Engineer: Which surface of the target does this minibinder cover? The target is diadenosine tetraphosphate (Ap4A) hydrolase from Alphaproteobacteria.

Target: MENNNCIFCNKEKLNIIYEDDIFYVIRDAYPVTTDHTLIILNEHNKTYFDLRDKDIIQLNNIIKFQKDSLIGKDNSITGFNIGINQGETAGQTVMHLHIHLIPRRKGDIDDPRGGVRGVIPSKQKY

Starting binder: NDLEEVRRAIEELMKNADKYRGAKAVKKFLEELKDKVDKAESLEELEKEYEKIMASGKPTDQQEIVLGFLLALIRKLRAR

Predicted complex (target, then binder):
Amino acid sequence: MENNNCIFCNKEKLNIIYEDDIFYVIRDAYPVTTDHTLIILNEHNKTYFDLRDKDIIQLNNIIKFQKDSLIGKDNSITGFNIGINQGETAGQTVMHLHIHLIPRRKGDIDDPRGGVRGVIPSKQKY
Amino acid sequence: NDLEEVRRAIEELMKNADKYRGAKAVKKFLEELKDKVDKAESLEELEKEYEKIMASGKPTDQQEIVLGFLLALIRKLRAR
Repeated sequence: MENNNCIFCNKEKLNIIYEDDIFYVIRDAYPVTTDHTLIILNEHNKTYFDLRDKDIIQLNNIIKFQKDSLIGKDNSITGFNIGINQGETAGQTVMHLHIHLIPRRKGDIDDPRGGVRGVIPSKQKY
Repeated sequence: NDLEEVRRAIEELMKNADKYRGAKAVKKFLEELKDKVDKAESLEELEKEYEKIMASGKPTDQQEIVLGFLLALIRKLRAR
């Protein structure tokens, strides 16, 4: 079900770089790092936990293609954070499934150890 | 051979060009990249040509995606 108030349902206003029958891809308008990429489900009402096996396979193919494309464009990219905020308590603000692919480069922060543990900032280091 | 593997990857990208916004421009760009495969004597030469195109700033966002993928492929092939 589309929602006209949802920014990810209003595709005509987005710079879509890739699209298939399940997902589409944009660069995040508010990037955490240069080339921060969003893989967005076409359907508004499905969550990550509603995805079928074939949807997960297609998502994996898109992530790997985008990873190769980004490294090919910018070989200073040597790592990625891949993540999903599912639900308000995990910090989801646009209630339409989107997967973050965040390129990482040496020196983009002083001490990146812990990675995604930083969703609880006091727990990132251990 | 390794150049033929790049050529096949370009052809596969061309089959799926309608998945990119501006599909006609992406197809034309891929044809130009394929022509460079036909003229290259080595993967090293091809990589340098593709790097020049990327560095030029002329490719659109969609063209950068396919060129980036091909550069990553070329570098993987050279490393094996």

Analyst: It covers the target's strand around Ile17 and Tyr18, the flanking loops, and the helix face from Phe65 to Lys73, mostly using its own fourth helix. All structures and binding changes here are computed, and none is confirmed by measurement.

Engineer: Can I order L71R without worrying about losing binding?

Analyst: Yes, predicted binding holds steady. Leu71, in binder helix 4, rests against target Gly72. Arginine keeps that contact and hydrogen-bonds to the glycine's backbone, but binder Arg75 shifts its own bond from there to target Ile71, so the changes may cancel. Leucine stays.

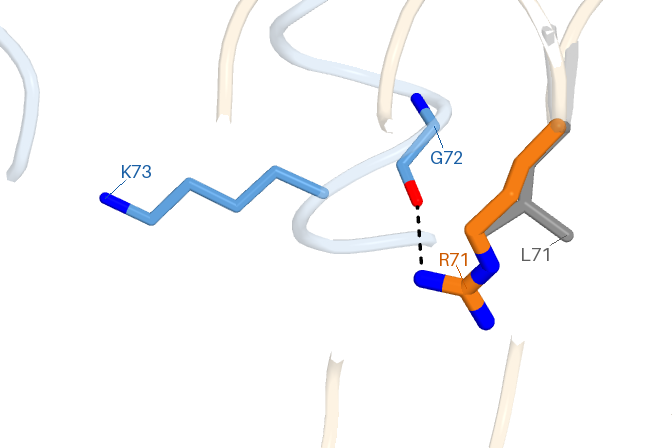
L71R beside target Gly72 and Lys73, with the old side chain gray, the new one orange and target residues blue. Throughout, dashed lines are the polar contacts of just the one model drawn; some don't hold up in repeat predictions, and the text doesn't count them.

Engineer: Does Q62P weaken binding?

Analyst: No, it is predicted to strengthen it. Binder Gln62 hydrogen-bonds to the backbone of target Ile16 and lies against Ile17, whereas proline only grazes Ile17. The contacts don't explain the gain, though proline may steady the start of helix 4. Q62P enters the working design.

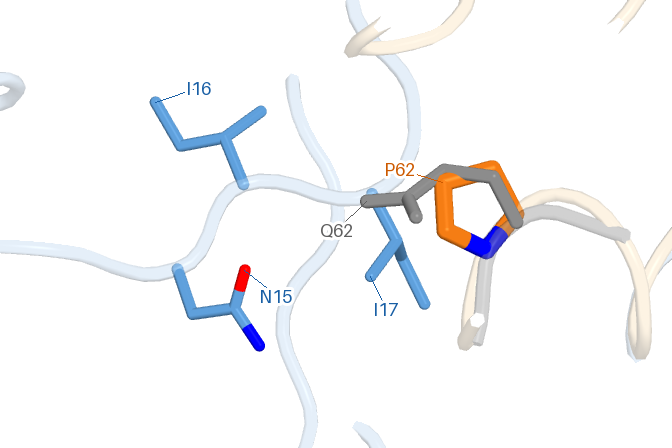
Q62P with target Asn15, Ile16 and Ile17.

Engineer: If we make I65Q, do we lose affinity?

Analyst: No, computed affinity is kept. Ile65, in binder helix 4, touches target Ile17 and Phe65, and its backbone bonds to Ser69. Glutamine gives up Phe65 but hydrogen-bonds to target Gln66, apparently an even trade. Isoleucine stays.

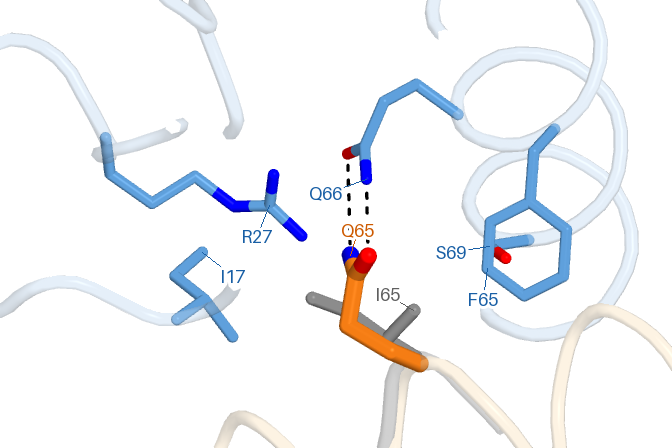
I65Q with target Ile17, Phe65, Gln66 and Ser69.

Engineer: How does M54F change affinity for the target?

Analyst: The prediction is that it lowers it. Both side chains reach target Lys73 from binder helix 3, but with phenylalanine, binder Glu64 loses its packing against that lysine. A rigid ring may crowd a spot where flexible methionine fits, so Met54 stays.

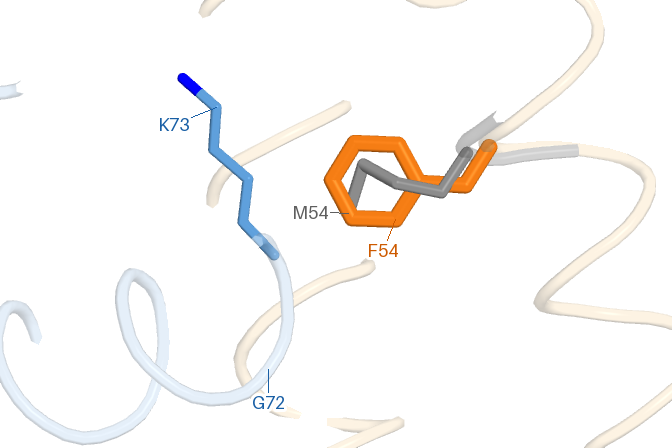
M54F with target Gly72 and Lys73.

Engineer: I'm tempted to drop A72Y from the panel. Would that mean missing a better binder?

Analyst: Yes, keep it; it is predicted to bind better. Ala72, in binder helix 4, touches only target Asp68. Tyrosine also reaches target Ile71, and binder Phe69 picks up target Ser69. The ring probably covers nonpolar surface that alanine leaves open. A72Y joins Q62P in the working design.

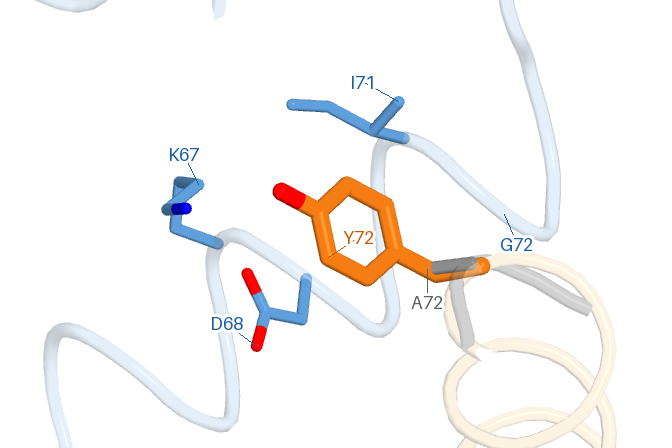
A72Y with target Lys67, Asp68, Ile71 and Gly72.

Engineer: Can I order F69Y without risking binding?

Analyst: Yes, modelled binding stays level. Either ring on binder helix 4 sits against target Phe65, Asp68 and Ser69, and the hydroxyl adds no hydrogen bond to the target. Binder Arg21 loses touch with target Asn15 at no evident cost. Phenylalanine stays.

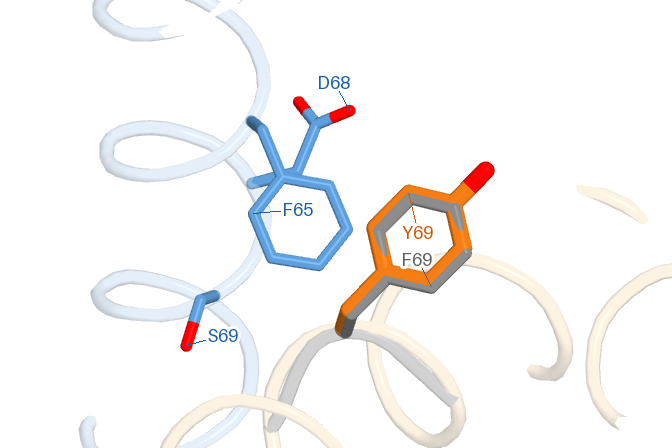
F69Y with target Phe65, Asp68 and Ser69.

Engineer: Does I65K weaken binding?

Analyst: Yes, the predicted drop is large. Lysine keeps target Ile17 and bonds to Gln66, but leaves Phe65. Binder Asp61 and Glu64 gain salt bridges to target Arg27, while binder Arg21 loses contacts along target Leu14 to Ile16. Since glutamine makes a similar trade harmlessly, I suspect the cost is a positive charge in a partly nonpolar site. Lysine is set aside.

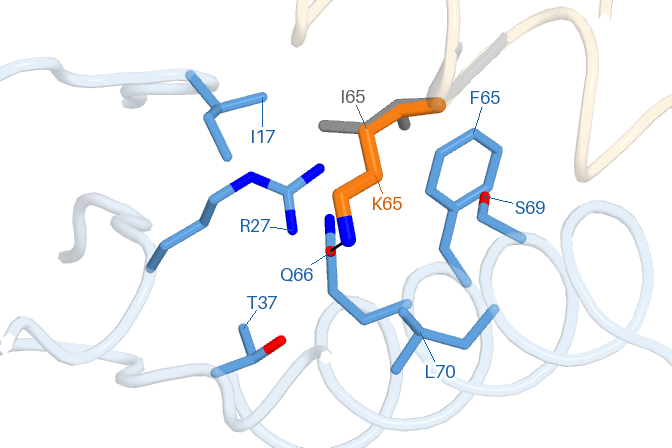
I65K with target Ile17, Arg27, Phe65 and Gln66.

Engineer: If we make I65V, do we lose affinity?

Analyst: No, the prediction is that we gain it. Valine keeps isoleucine's contacts with target Ile17, Phe65 and Ser69, and binder Arg21 gains a backbone-to-backbone hydrogen bond with Ile17. The smaller side chain may let the binder settle closer to the strand. The working design becomes Q62P/I65V/A72Y.

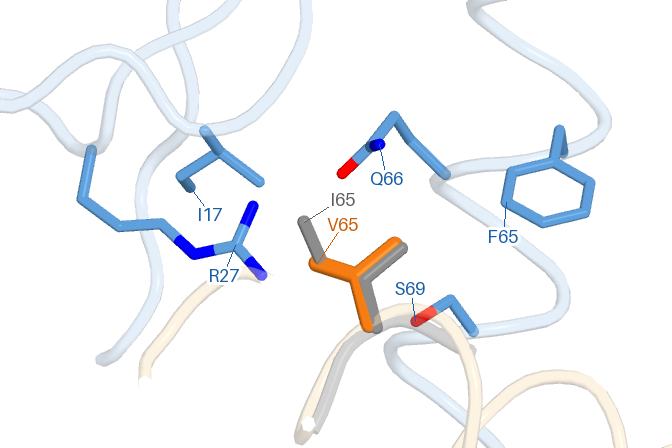
I65V with target Ile17, Phe65 and Ser69.

Engineer: How does G68N change affinity?

Analyst: It probably lowers it, going by the prediction. Gly68, in binder helix 4, skims the target helix. Asparagine presses against target Ser69, Gly72 and Lys73, but binder Arg21 and Asp61 lose contacts with target Ile17, and binder Met54 loses Lys73. The added bulk seems to wedge the proteins apart, so glycine stays.

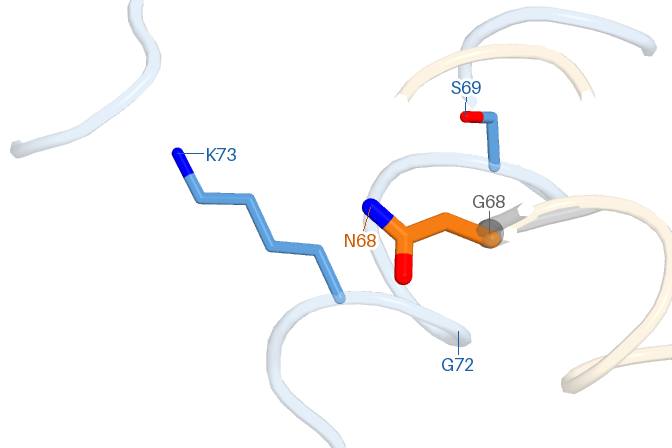
G68N with target Ser69, Gly72 and Lys73.

Engineer: Would dropping K19I mean missing a better binder?

Analyst: No, drop it; computed binding declines. Lys19, in binder helix 1, lies against target Tyr18 and Asp20, with a backbone bond to Glu19. Isoleucine keeps Tyr18 and the bond but loses Asp20. A long, positive side chain plausibly suits this acidic patch better.

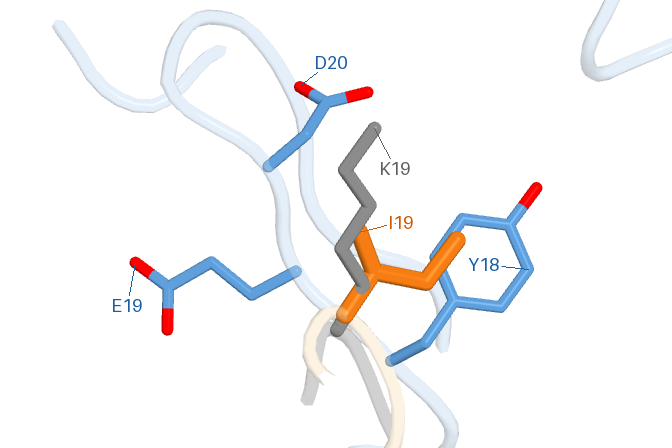
K19I with target Tyr18, Glu19 and Asp20.

Engineer: Can I order V65H without worrying about losing binding?

Analyst: No, predicted binding falls sharply. Histidine keeps valine's contacts, leans on target Ser69 and hydrogen-bonds to Gln66, while binder Tyr72 gains a bond to target Lys67. Those additions don't explain the loss. Perhaps a stiff polar ring cannot adapt to this space as glutamine can. Valine stays.

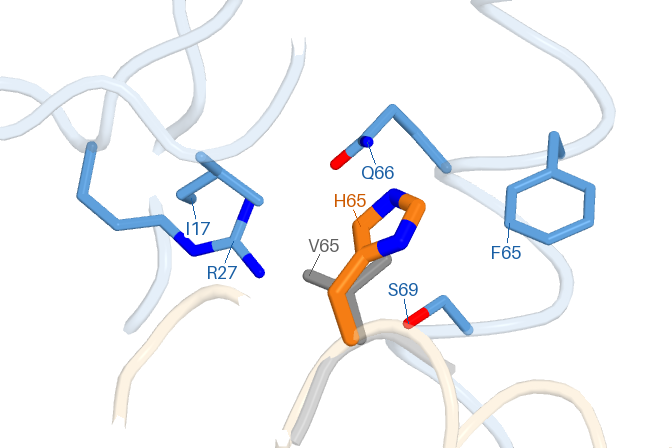
V65H with target Ile17, Phe65, Gln66 and Ser69.

Engineer: Does V37L weaken binding?

Analyst: No, binding looks unaffected in the prediction. Position 37 is in binder helix 2, where neither side chain makes lasting contact with the target. The working design keeps valine.

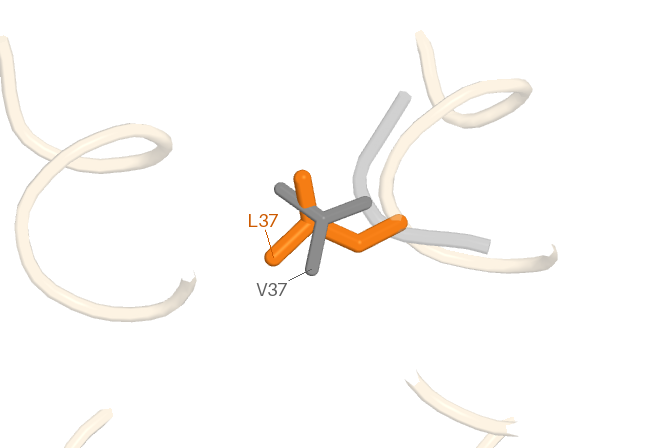
V37L, with no target residue close enough to draw.

Engineer: If we make E64F, do we lose affinity?

Analyst: Yes, computed affinity falls. Glu64, in binder helix 4, forms a salt bridge with target Lys73, whereas phenylalanine only brushes Ser69. Binder Arg21 and Val65 also lose contacts with target Ile17. The charge pair likely helps position the binder, so glutamate stays.

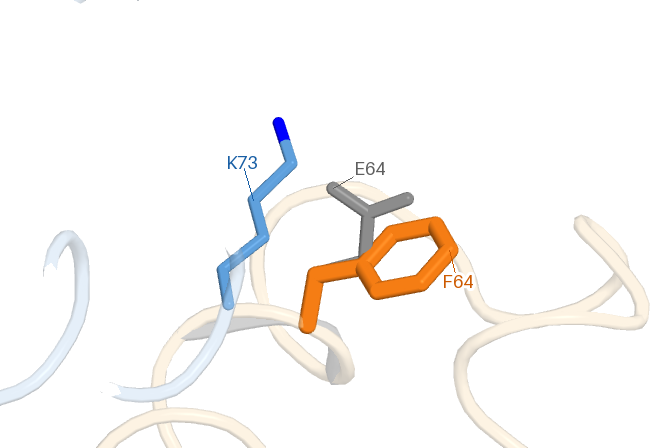
E64F with target Lys73.

Engineer: How does L71I change affinity?

Analyst: It is expected to leave it unchanged. Isoleucine meets target Gly72 just as binder Leu71 does. With arginine also accepted, this position seems undemanding. Leucine stays.

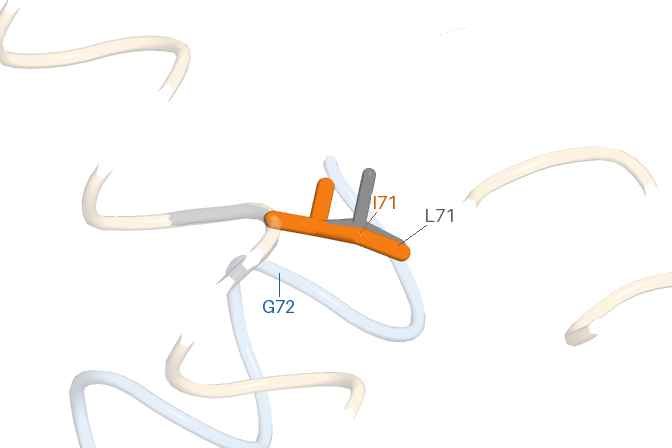
L71I with target Gly72.

Engineer: If I drop R21Q, am I missing a better binder?

Analyst: No, it is predicted to bind about the same. Arg21, in a binder loop, hydrogen-bonds to the backbone of target Ile16. Glutamine loses that bond but still lies against Ile16 and keeps the backbone pairing with Ile17, suggesting that the charge is dispensable. Arginine stays.

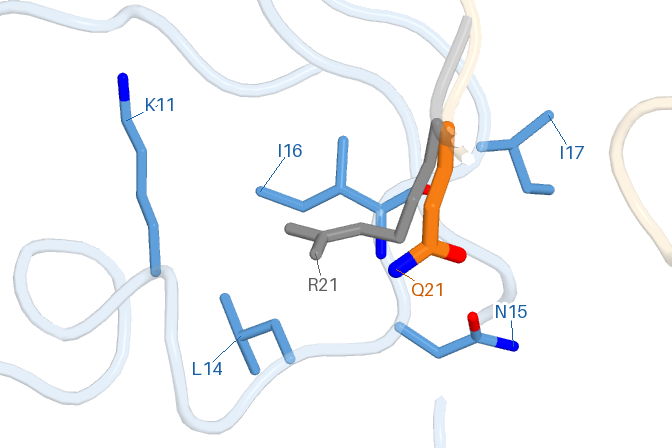
R21Q with target Asn15, Ile16 and Ile17.

Engineer: Can I order Y72F without losing binding?

Analyst: Yes, modelled binding should hold. Phenylalanine covers target Asp68 and Ile71 as binder Tyr72 does, which suggests the ring matters more than the hydroxyl. Tyrosine stays.

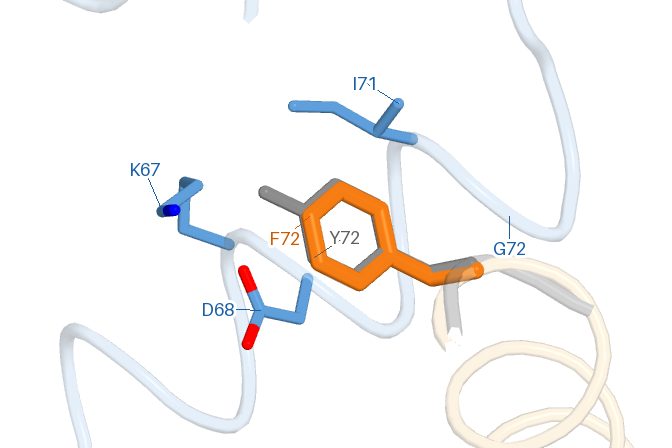
Y72F with target Asp68 and Ile71.

Engineer: Which mutant is best overall?

Analyst: Q62P/I65V/A72Y, which has a confidently modelled interface and is predicted to bind far better than the starting design.

Final binder: NDLEEVRRAIEELMKNADKYRGAKAVKKFLEELKDKVDKAESLEELEKEYEKIMASGKPTDPQEVVLGFLLYLIRKLRAR

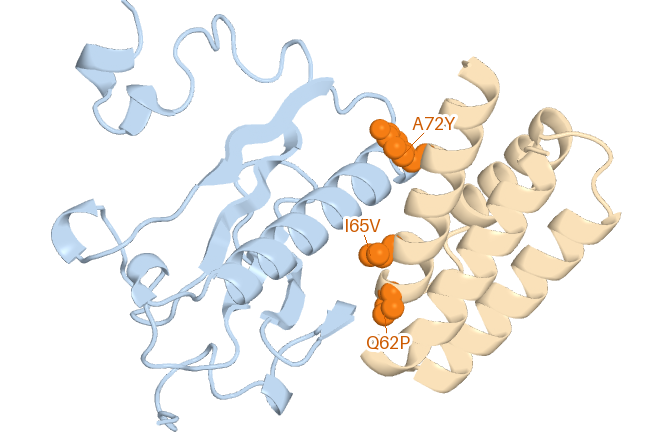
The final complex, with the target pale blue, the binder pale orange and substituted side chains as orange spheres.

Engineer: So what does this target want from a binder?

Analyst: The predictions favor a close fit along binder helix 4: proline at 62 and compact, nonpolar valine at 65 against target Ile17, glycine at 68 to leave room, and aromatic rings at 69 and 72 over target Phe65, Asp68 and Ile71. They also favor binder Glu64 and flexible Met54 at target Lys73, binder Lys19 beside target Asp20, and backbone pairing from binder positions 19 and 21 to the target strand. Binder positions 37 and 71 and the side chain at 21 tolerate the substitutions tried.

They disfavor lysine or histidine at binder position 65 most strongly, followed by asparagine at 68, phenylalanine at 54 or 64, and isoleucine at 19. Extra hydrogen bonds and salt bridges do not appear to make up for a side chain that fits its site poorly.